Scientist: The target is the FAD assembly factor SdhE: MTGKPNSRQLSKNRLYWRCRRGMLELDYLLQNYLHKHYESFTPADMMAFEKLLDTPDALLLEYLMGRSTSVDPVIRDVIQKVRAAITH

The starting minibinder is: SKLAIKNAKKVLKLVEKKDKKKSIKFVKKIIKEYEKYEENGGEEIEGGYDPGDFSFLDNLAYIVLEQLKSEEISERRWEFLRRITKSFLKALQ

Predicted structure:
Amino acid sequence: MTGKPNSRQLSKNRLYWRCRRGMLELDYLLQNYLHKHYESFTPADMMAFEKLLDTPDALLLEYLMGRSTSVDPVIRDVIQKVRAAITH
Amino acid sequence: SKLAIKNAKKVLKLVEKKDKKKSIKFVKKIIKEYEKYEENGGEEIEGGYDPGDFSFLDNLAYIVLEQLKSEEISERRWEFLRRITKSFLKALQ
């Protein structure tokens, strides 16, 4: 370890900050997924997670609660992965 | 969902009491119930749960179970459990 952040660490830190939505349940679900899976993200995983993070908080919570389902299959897939990361 | 709210309230009571054994037992019951629901293709066999609310309660149950795996549970961890359970409960209401 060089002791200074590299490009990959800076990208993870930026995403981590974007996970902080001010609702503890959202913060936990999003940060848990990022923490457990970031190192194995494909470019498709990165794109999908970034798209999810662009979702407004109220809608994001409804998706994570399963009260609404997105018409976007990319969003549906990453929602399932975020929820599954709690149980795995 | 009235049942999801009821069960999240019971989780809150147990974590407020810092009752590790009863908290673990109760959240394992929630997890088992959700596993059976999933095994049945997500069909509601016994009434009371909305599918999304049930999944959300199941997530809370796993969070509680994970945080209580240690032999010793710090006061800070009990406080976190109270806060996260309250957040989940607020979202369910």
């Amino acid at each position: 370890m060089t002791g200074k952040p590299n490009s990959r660490q800076l990208s993870k830190n930026r995403l981590y900050w974007r996970c902080r939505r001010g609702m503890l349940e959202l913060d936990y679900l999003l940060q848990n997924y990022l923490h457990k899976h970031y190192e194995s993200f494909t470019p498709a995983d990165m794109m999908a997670f970034e798209k999810l993070l662009d979702t407004p908080d109220a809608l994001l919570l409804e998706y994570l609660m399963g009260r609404s389902t997105s018409v976007d299959p990319v969003i549906r897939d990453v929602i399932q992965k975020v929820r599954a990361a709690i149980t795995h | 969902s009235k049942l999801a709210i009821k069960n999240a309230k019971k989780v809150l009571k147990l974590v407020e009491k810092k009752d590790k054994k009863k908290s673990i037992k109760f959240v394992k019951k929630i997890i088992k119930e959700y596993e059976k629901y999933e095994e049945n293709g997500g069909e509601e066999i016994e009434g009371g749960y909305d599918p999304g609310d049930f999944s959300f309660l199941d997530n809370l149950a796993y969070i509680v179970l994970e945080q209580l795996k240690s032999e010793e549970i710090s006061e800070r961890r009990w406080e976190f459990l109270r806060r996260i359970t309250k957040s989940f409960l607020k979202a369910l209401q």

Every structure and binding outcome here is computed rather than measured.

For the first step, how would you tag Phe56Leu in the binder: better, worse or a tie?

Colleague: Worse, by prediction. Phe56, on the binder's third helix, rests against target Glu25, Leu61 and Met65. With leucine there is no reliable bound arrangement, so the smaller side chain may not replace the ring's packing in this setting. The starting design remains the baseline.

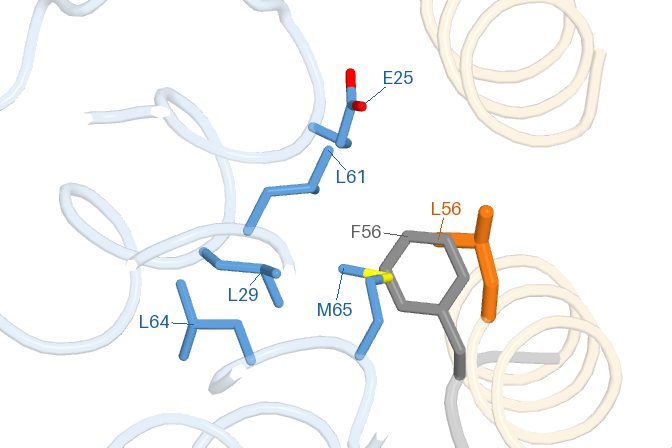
Phe56Leu near target Glu25, Leu61 and Met65, with the old side chain gray, the new one orange and target residues blue. Here and below, any dashes link polar atoms that lie close in one sampled model; the text counts only contacts that most of the models share.

Scientist: Tighter or looser binding after Tyr62Lys + Ala91Asp?

Colleague: Much looser, the prediction says, so both are dropped. Binder Tyr62 meets target Thr87, while Ala91, on the binder's fourth helix, sits against target Leu61 and Met65 and makes a backbone hydrogen bond to Arg67. The variant has no convincing placement. Burying aspartate among nonpolar side chains could be costly, though either substitution might be responsible.

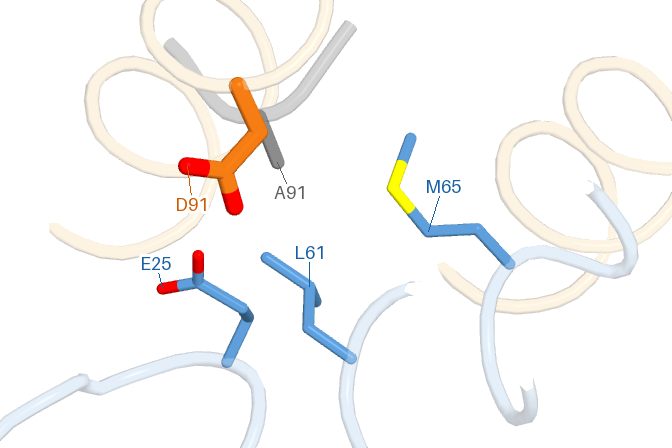
Ala91Asp, overlaid on the earlier pose, beside target Glu25, Leu61 and Met65.

Scientist: Relative to the baseline, would Asp53Asn + Arg83Ala be expected to raise or lower binding?

Colleague: Lower it, most likely. Binder Asp53 forms a salt bridge with target Arg67, and the binder's Arg83 lies against target Leu24. The pair removes a charge from one contact and a long side chain from the other, and the docking becomes uncertain. Either loss could matter, and the baseline stays.

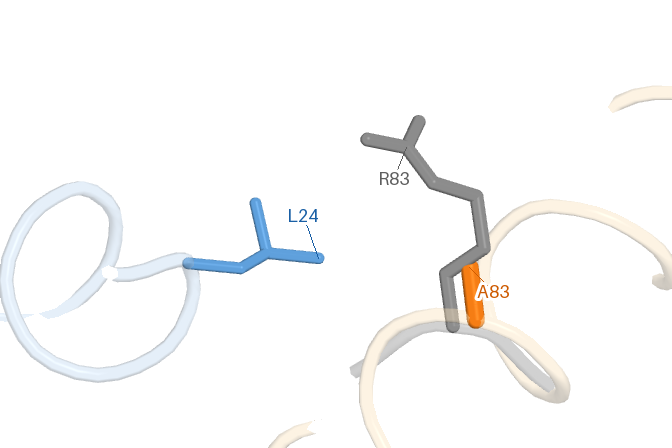
Binder Arg83Ala, overlaid on the earlier pose, beside target Leu24.

Scientist: Is binding diminished in the Phe56Val + Asn59Ile variant?

Colleague: No, it is predicted to be enhanced, and this becomes the baseline. Of phenylalanine's target partners, valine keeps only Met65, while binder position 59 shifts from target Ile86 to target Arg83. Elsewhere, binder Phe80 takes over from binder Arg83 against target Leu24, and binder Phe88 gains target Met65. A more hydrophobic third helix may settle differently, but neither substitution can be credited alone.

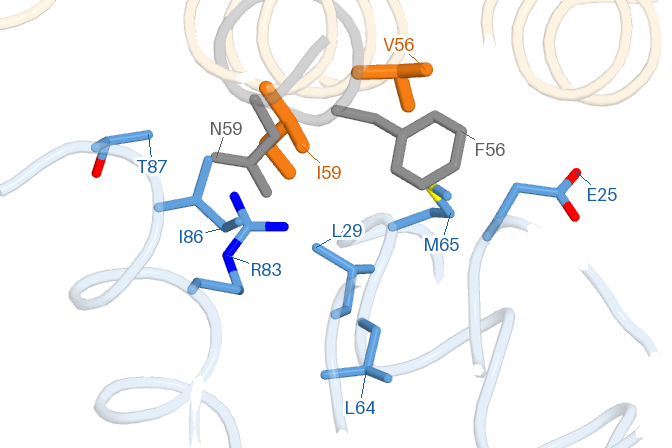
Phe56Val + Asn59Ile with target Glu25, Met65, Arg83 and Ile86.

Scientist: If we make Ser55Met + Phe88Lys, do we lose affinity?

Colleague: Yes, predicted affinity falls sharply. Binder Ser55 hydrogen-bonds to target Arg83, and binder Phe88 covers target Glu25 and Met65. Methionine lacks the hydroxyl, and lysine puts a charge where a ring was. Either could explain why no dependable complex emerges, and neither is kept.

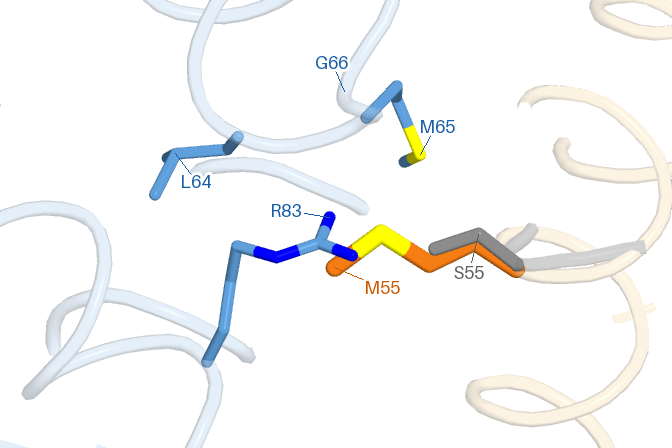
Ser55Met, overlaid on the earlier pose, near target Leu64, Met65, Gly66 and Arg83.

Scientist: Would Ile84His + Ser87Asp be a stronger or a weaker candidate?

Colleague: Far weaker, as modelled, so the baseline holds. On the binder's fourth helix, Ile84 contacts target Leu24 and Tyr28, and Ser87 adjoins target Glu25. The variant finds no clear docking position. Histidine brings polarity to a hydrophobic patch and aspartate brings like charges together, both plausible penalties.

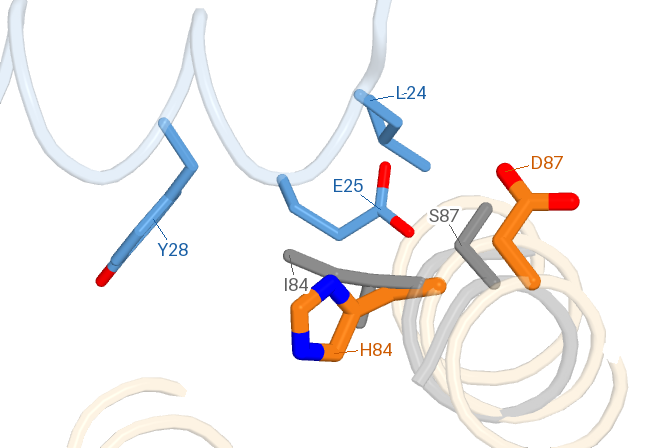
Ile84His + Ser87Asp, overlaid on the earlier pose, with target Leu24, Glu25 and Tyr28.

Scientist: Better, worse or a tie for Phe88Ser alone?

Colleague: Far worse in the prediction. Serine is too small to reproduce the ring's contacts with target Glu25 and Met65, and the binder can no longer be placed reliably. This single substitution suggests that nonpolar bulk matters here, so binder Phe88 stays.

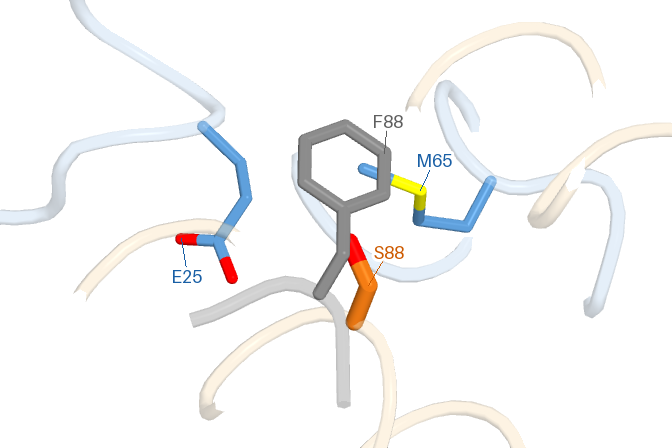
Phe88Ser beside target Glu25 and Met65.

Scientist: Does Leu92Glu make binding tighter or looser?

Colleague: Much looser, as computed. Leu92, near the binder's end, only grazes target Arg67. Glutamate might seem a natural partner for arginine, yet no trustworthy complex results. That faint original contact doesn't explain so large a loss. Leucine is retained.

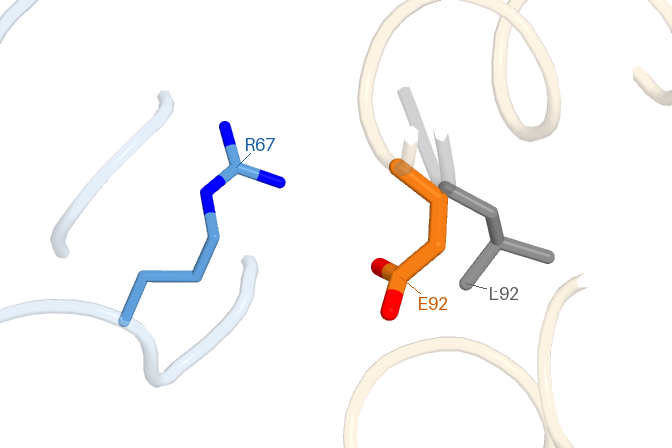
Leu92Glu beside target Arg67.

Scientist: Should we expect Asp58Leu + Ile84Tyr to raise or lower binding?

Colleague: Lower it greatly, by prediction, so neither carries forward. Binder Asp58 hardly reaches target Thr87, whereas binder Ile84 nestles against target Leu24 and Tyr28. The variant's placement is unresolved. Tyrosine may be too bulky for that patch, though replacing the aspartate could also contribute.

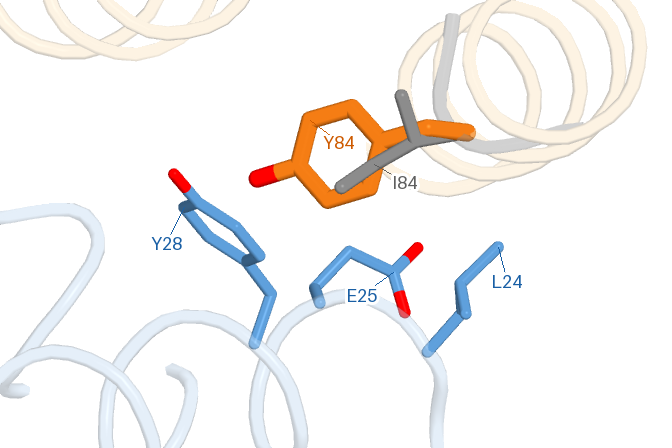
Ile84Tyr with target Leu24, Glu25 and Tyr28.

Scientist: Is binding diminished with Ala91Gln + Leu92Gln?

Colleague: Yes, modelled binding is greatly diminished, and the baseline stands. Binder Ala91 makes a backbone hydrogen bond to target Arg67, which binder Leu92 brushes. With two glutamines, no credible arrangement appears. Perhaps a longer side chain at 91 prevents the backbone's close approach, but losing Leu92 could be enough by itself.

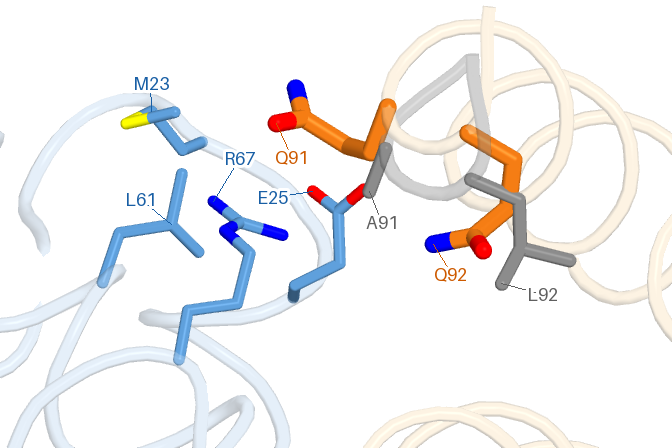
Ala91Gln + Leu92Gln near target Met23, Glu25, Leu61 and Arg67.

Scientist: Do we lose affinity with Val56Ile + Ile63Ser?

Colleague: Yes, expected affinity falls, so the pair is set aside. Binder position 56 still meets target Met65. At binder position 63, serine keeps target Tyr28 but loses Ile86, and binder Phe88 also loses target Glu25. Isoleucine's reach across two target side chains may be what is missing, although this step doesn't isolate it.

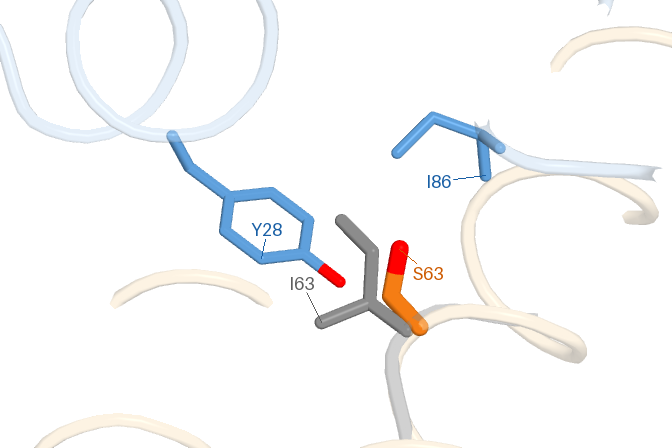
Ile63Ser with target Tyr28 and Ile86.

Scientist: Is Ile63Trp + Gln67Tyr a stronger or a weaker candidate?

Colleague: Much weaker, it seems from the prediction. Binder Ile63 spans target Tyr28 and Ile86, and binder Gln67 hydrogen-bonds to that same tyrosine. Two large rings could crowd the site and disrupt the bond, which would fit the lack of a well-defined complex. Both original residues stay.

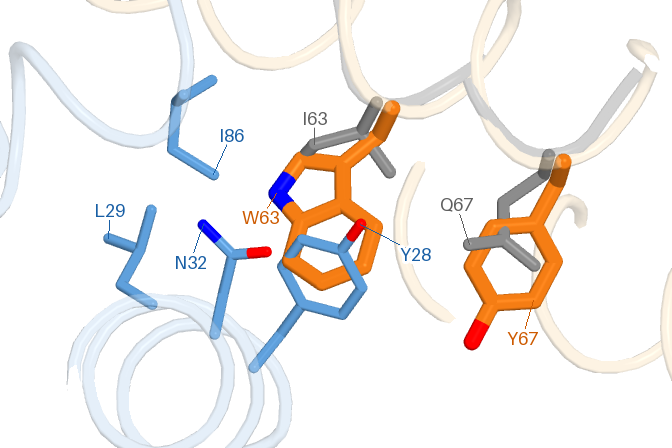
Ile63Trp + Gln67Tyr, overlaid on the earlier pose, near target Tyr28, Leu29, Asn32 and Ile86.

Scientist: Which tag fits Ile59Thr: better, worse or tie?

Colleague: Worse, as predicted from the structure. Binder Ile59 leans on target Arg83, and threonine replaces that packing with a hydrogen bond. Arginine has a hydrocarbon stem as well as a charged tip, and nonpolar contact here is apparently worth more than a bond that water could also supply. The baseline keeps isoleucine.

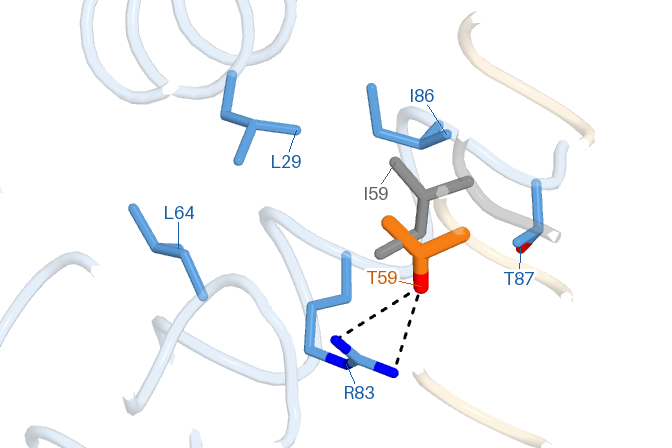
Ile59Thr among target Leu29, Leu64, Arg83, Ile86 and Thr87.

Scientist: Tighter or looser after Leu92Tyr?

Colleague: Looser, according to the prediction. Leucine's glancing contact with target Arg67 gives way to a tyrosine with no consistent partner on the target. The extra bulk seems to buy nothing, and the substitution is dropped.

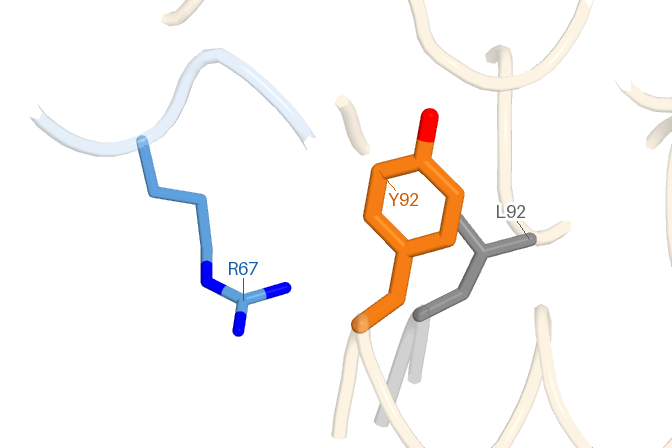
Leu92Tyr beside target Arg67.

Scientist: Would Ser87Arg be expected to raise or lower binding against the baseline?

Colleague: Raise it, most likely. Binder Ser87 already touches target Glu25; arginine preserves that contact and adds a salt bridge. Complementary charge is the probable reason, consistent with the poor showing of the earlier pair that put aspartate here. Arg87 joins the baseline.

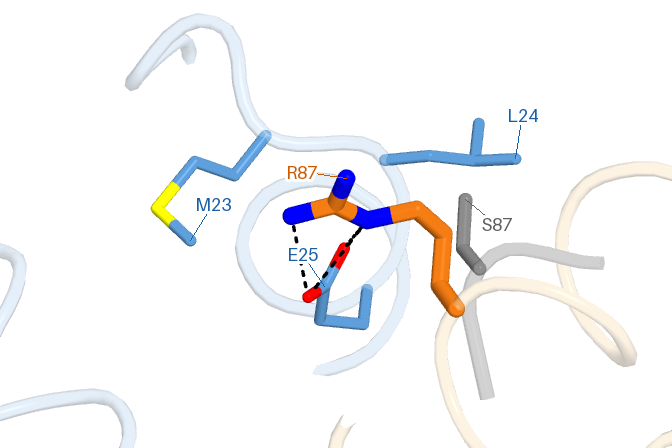
Ser87Arg with target Met23, Leu24 and Glu25.

Scientist: Does Tyr62Phe diminish binding?

Colleague: Yes, predicted binding is severely diminished. Binder Tyr62 now lies across target Ile86 and Thr87. Phenylalanine removes only the hydroxyl, yet the bound arrangement becomes doubtful. That points to a role for the hydroxyl, although the packing contacts don't reveal what it is. Tyrosine stays.

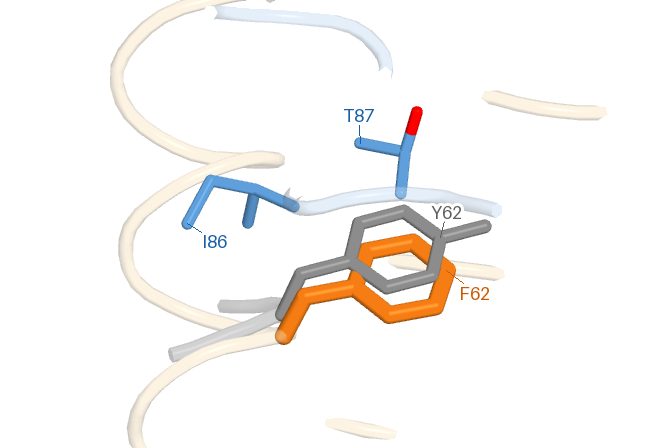
Tyr62Phe beside target Ile86 and Thr87.

Scientist: If we make Arg83His + Leu92Ala in the binder, do we lose affinity?

Colleague: Yes, computed affinity drops steeply, and the baseline is unchanged. Histidine skims target Leu24 just as arginine does, while alanine loses the light touch on target Arg67. Binder Asp58 gains a salt bridge to target Arg83, but binder Ile84 trades target Tyr28 for Glu25. That lost hydrophobic contact may outweigh the gains, though it can't be assigned to either substitution.

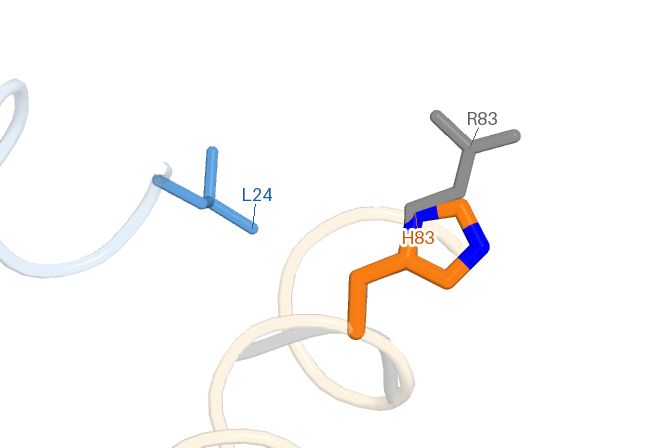
Binder Arg83His beside target Leu24.

Scientist: Would Gly52Ala + Ile59Leu make a stronger or a weaker candidate?

Colleague: Stronger, the prediction suggests, and both enter the baseline. Binder Ala52, like glycine, only brushes target Met65 and Gly66. Binder Leu59 keeps target Arg83 and also reaches Ile86, while binder Ala91 gains contact with target Met65. Leucine's shape may fit better, and alanine may steady the helix; their contributions aren't separated.

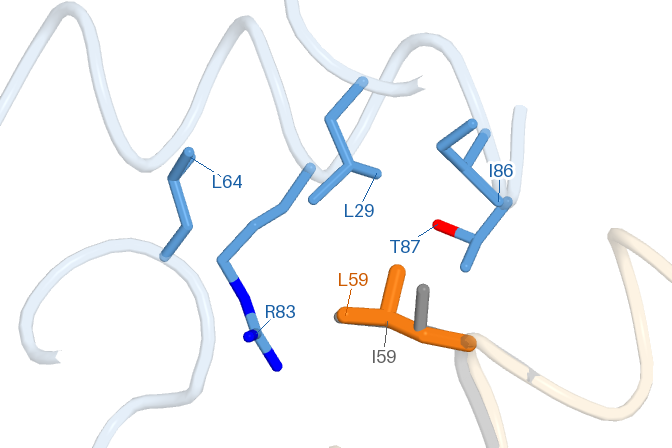
Ile59Leu among target Leu29, Leu64, Arg83, Ile86 and Thr87.

Scientist: How would you tag Val56Leu: better, worse or a tie?

Colleague: Better, by prediction, so it is carried forward. Leucine maintains the contact with target Met65, and binder Ala52 gains a backbone hydrogen bond to target Arg67, perhaps through a small shift of the helix. Leucine here fares worse than phenylalanine in the starting design, but now it replaces valine among altered neighbours. A residue's value seems to depend on both what it replaces and what surrounds it.

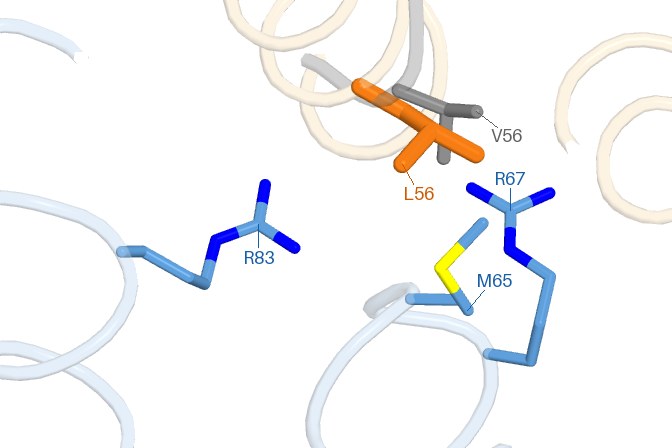
Val56Leu near target Met65, Arg67 and Arg83.

Scientist: Which design is best overall?

Colleague: The one combining Gly52Ala + Phe56Leu + Asn59Leu + Ser87Arg. It is predicted to bind far better than the start, with a confidently modelled interface. Its sequence is: SKLAIKNAKKVLKLVEKKDKKKSIKFVKKIIKEYEKYEENGGEEIEGGYDPADFSLLDLLAYIVLEQLKSEEISERRWEFLRRITKRFLKALQ

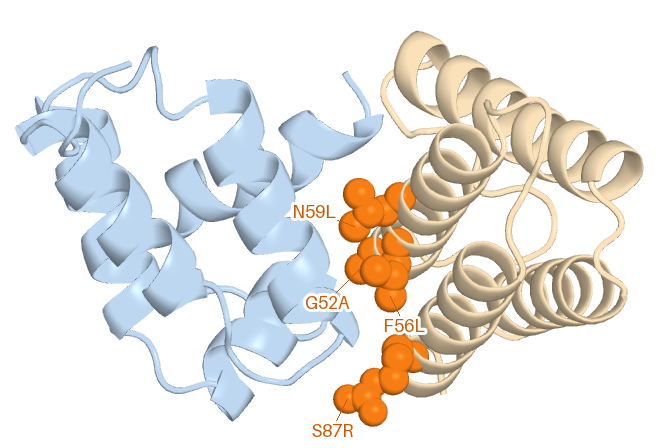
The whole final complex, with the target pale blue, the binder pale orange and side chains that differ from the start as orange spheres.

Scientist: What does this target want from a binder?

Colleague: The predictions favor two helices presenting a largely hydrophobic face. On the binder's third helix, that means Leu56 against target Met65, Leu59 against target Arg83 and Ile86, Ile63 across target Tyr28 and Ile86, and Tyr62, hydroxyl included, over target Ile86 and Thr87. On the fourth, Phe80 and Ile84 cover target Leu24 and Tyr28, while bulky Phe88 and small Ala91 meet target Met65.

Around that face, they favor matched polar partners. Binder Arg87 pairs with target Glu25, and binder Asp53 with target Arg67, which also makes backbone hydrogen bonds with binder Ala52 and Ala91. Binder Ser55 and Gln67 hydrogen-bond to target Arg83 and Tyr28, respectively.

Single substitutions argue against small polar residues at binder positions 59 and 88, against removing the hydroxyl at 62, and against glutamate or tyrosine in place of Leu92, despite its scant contact. Less certainly, because they come from pairs, the predictions also disfavor acid at 87, charged or longer polar side chains at 91, and replacing the isoleucines at 63 and 84 with polar residues or large rings.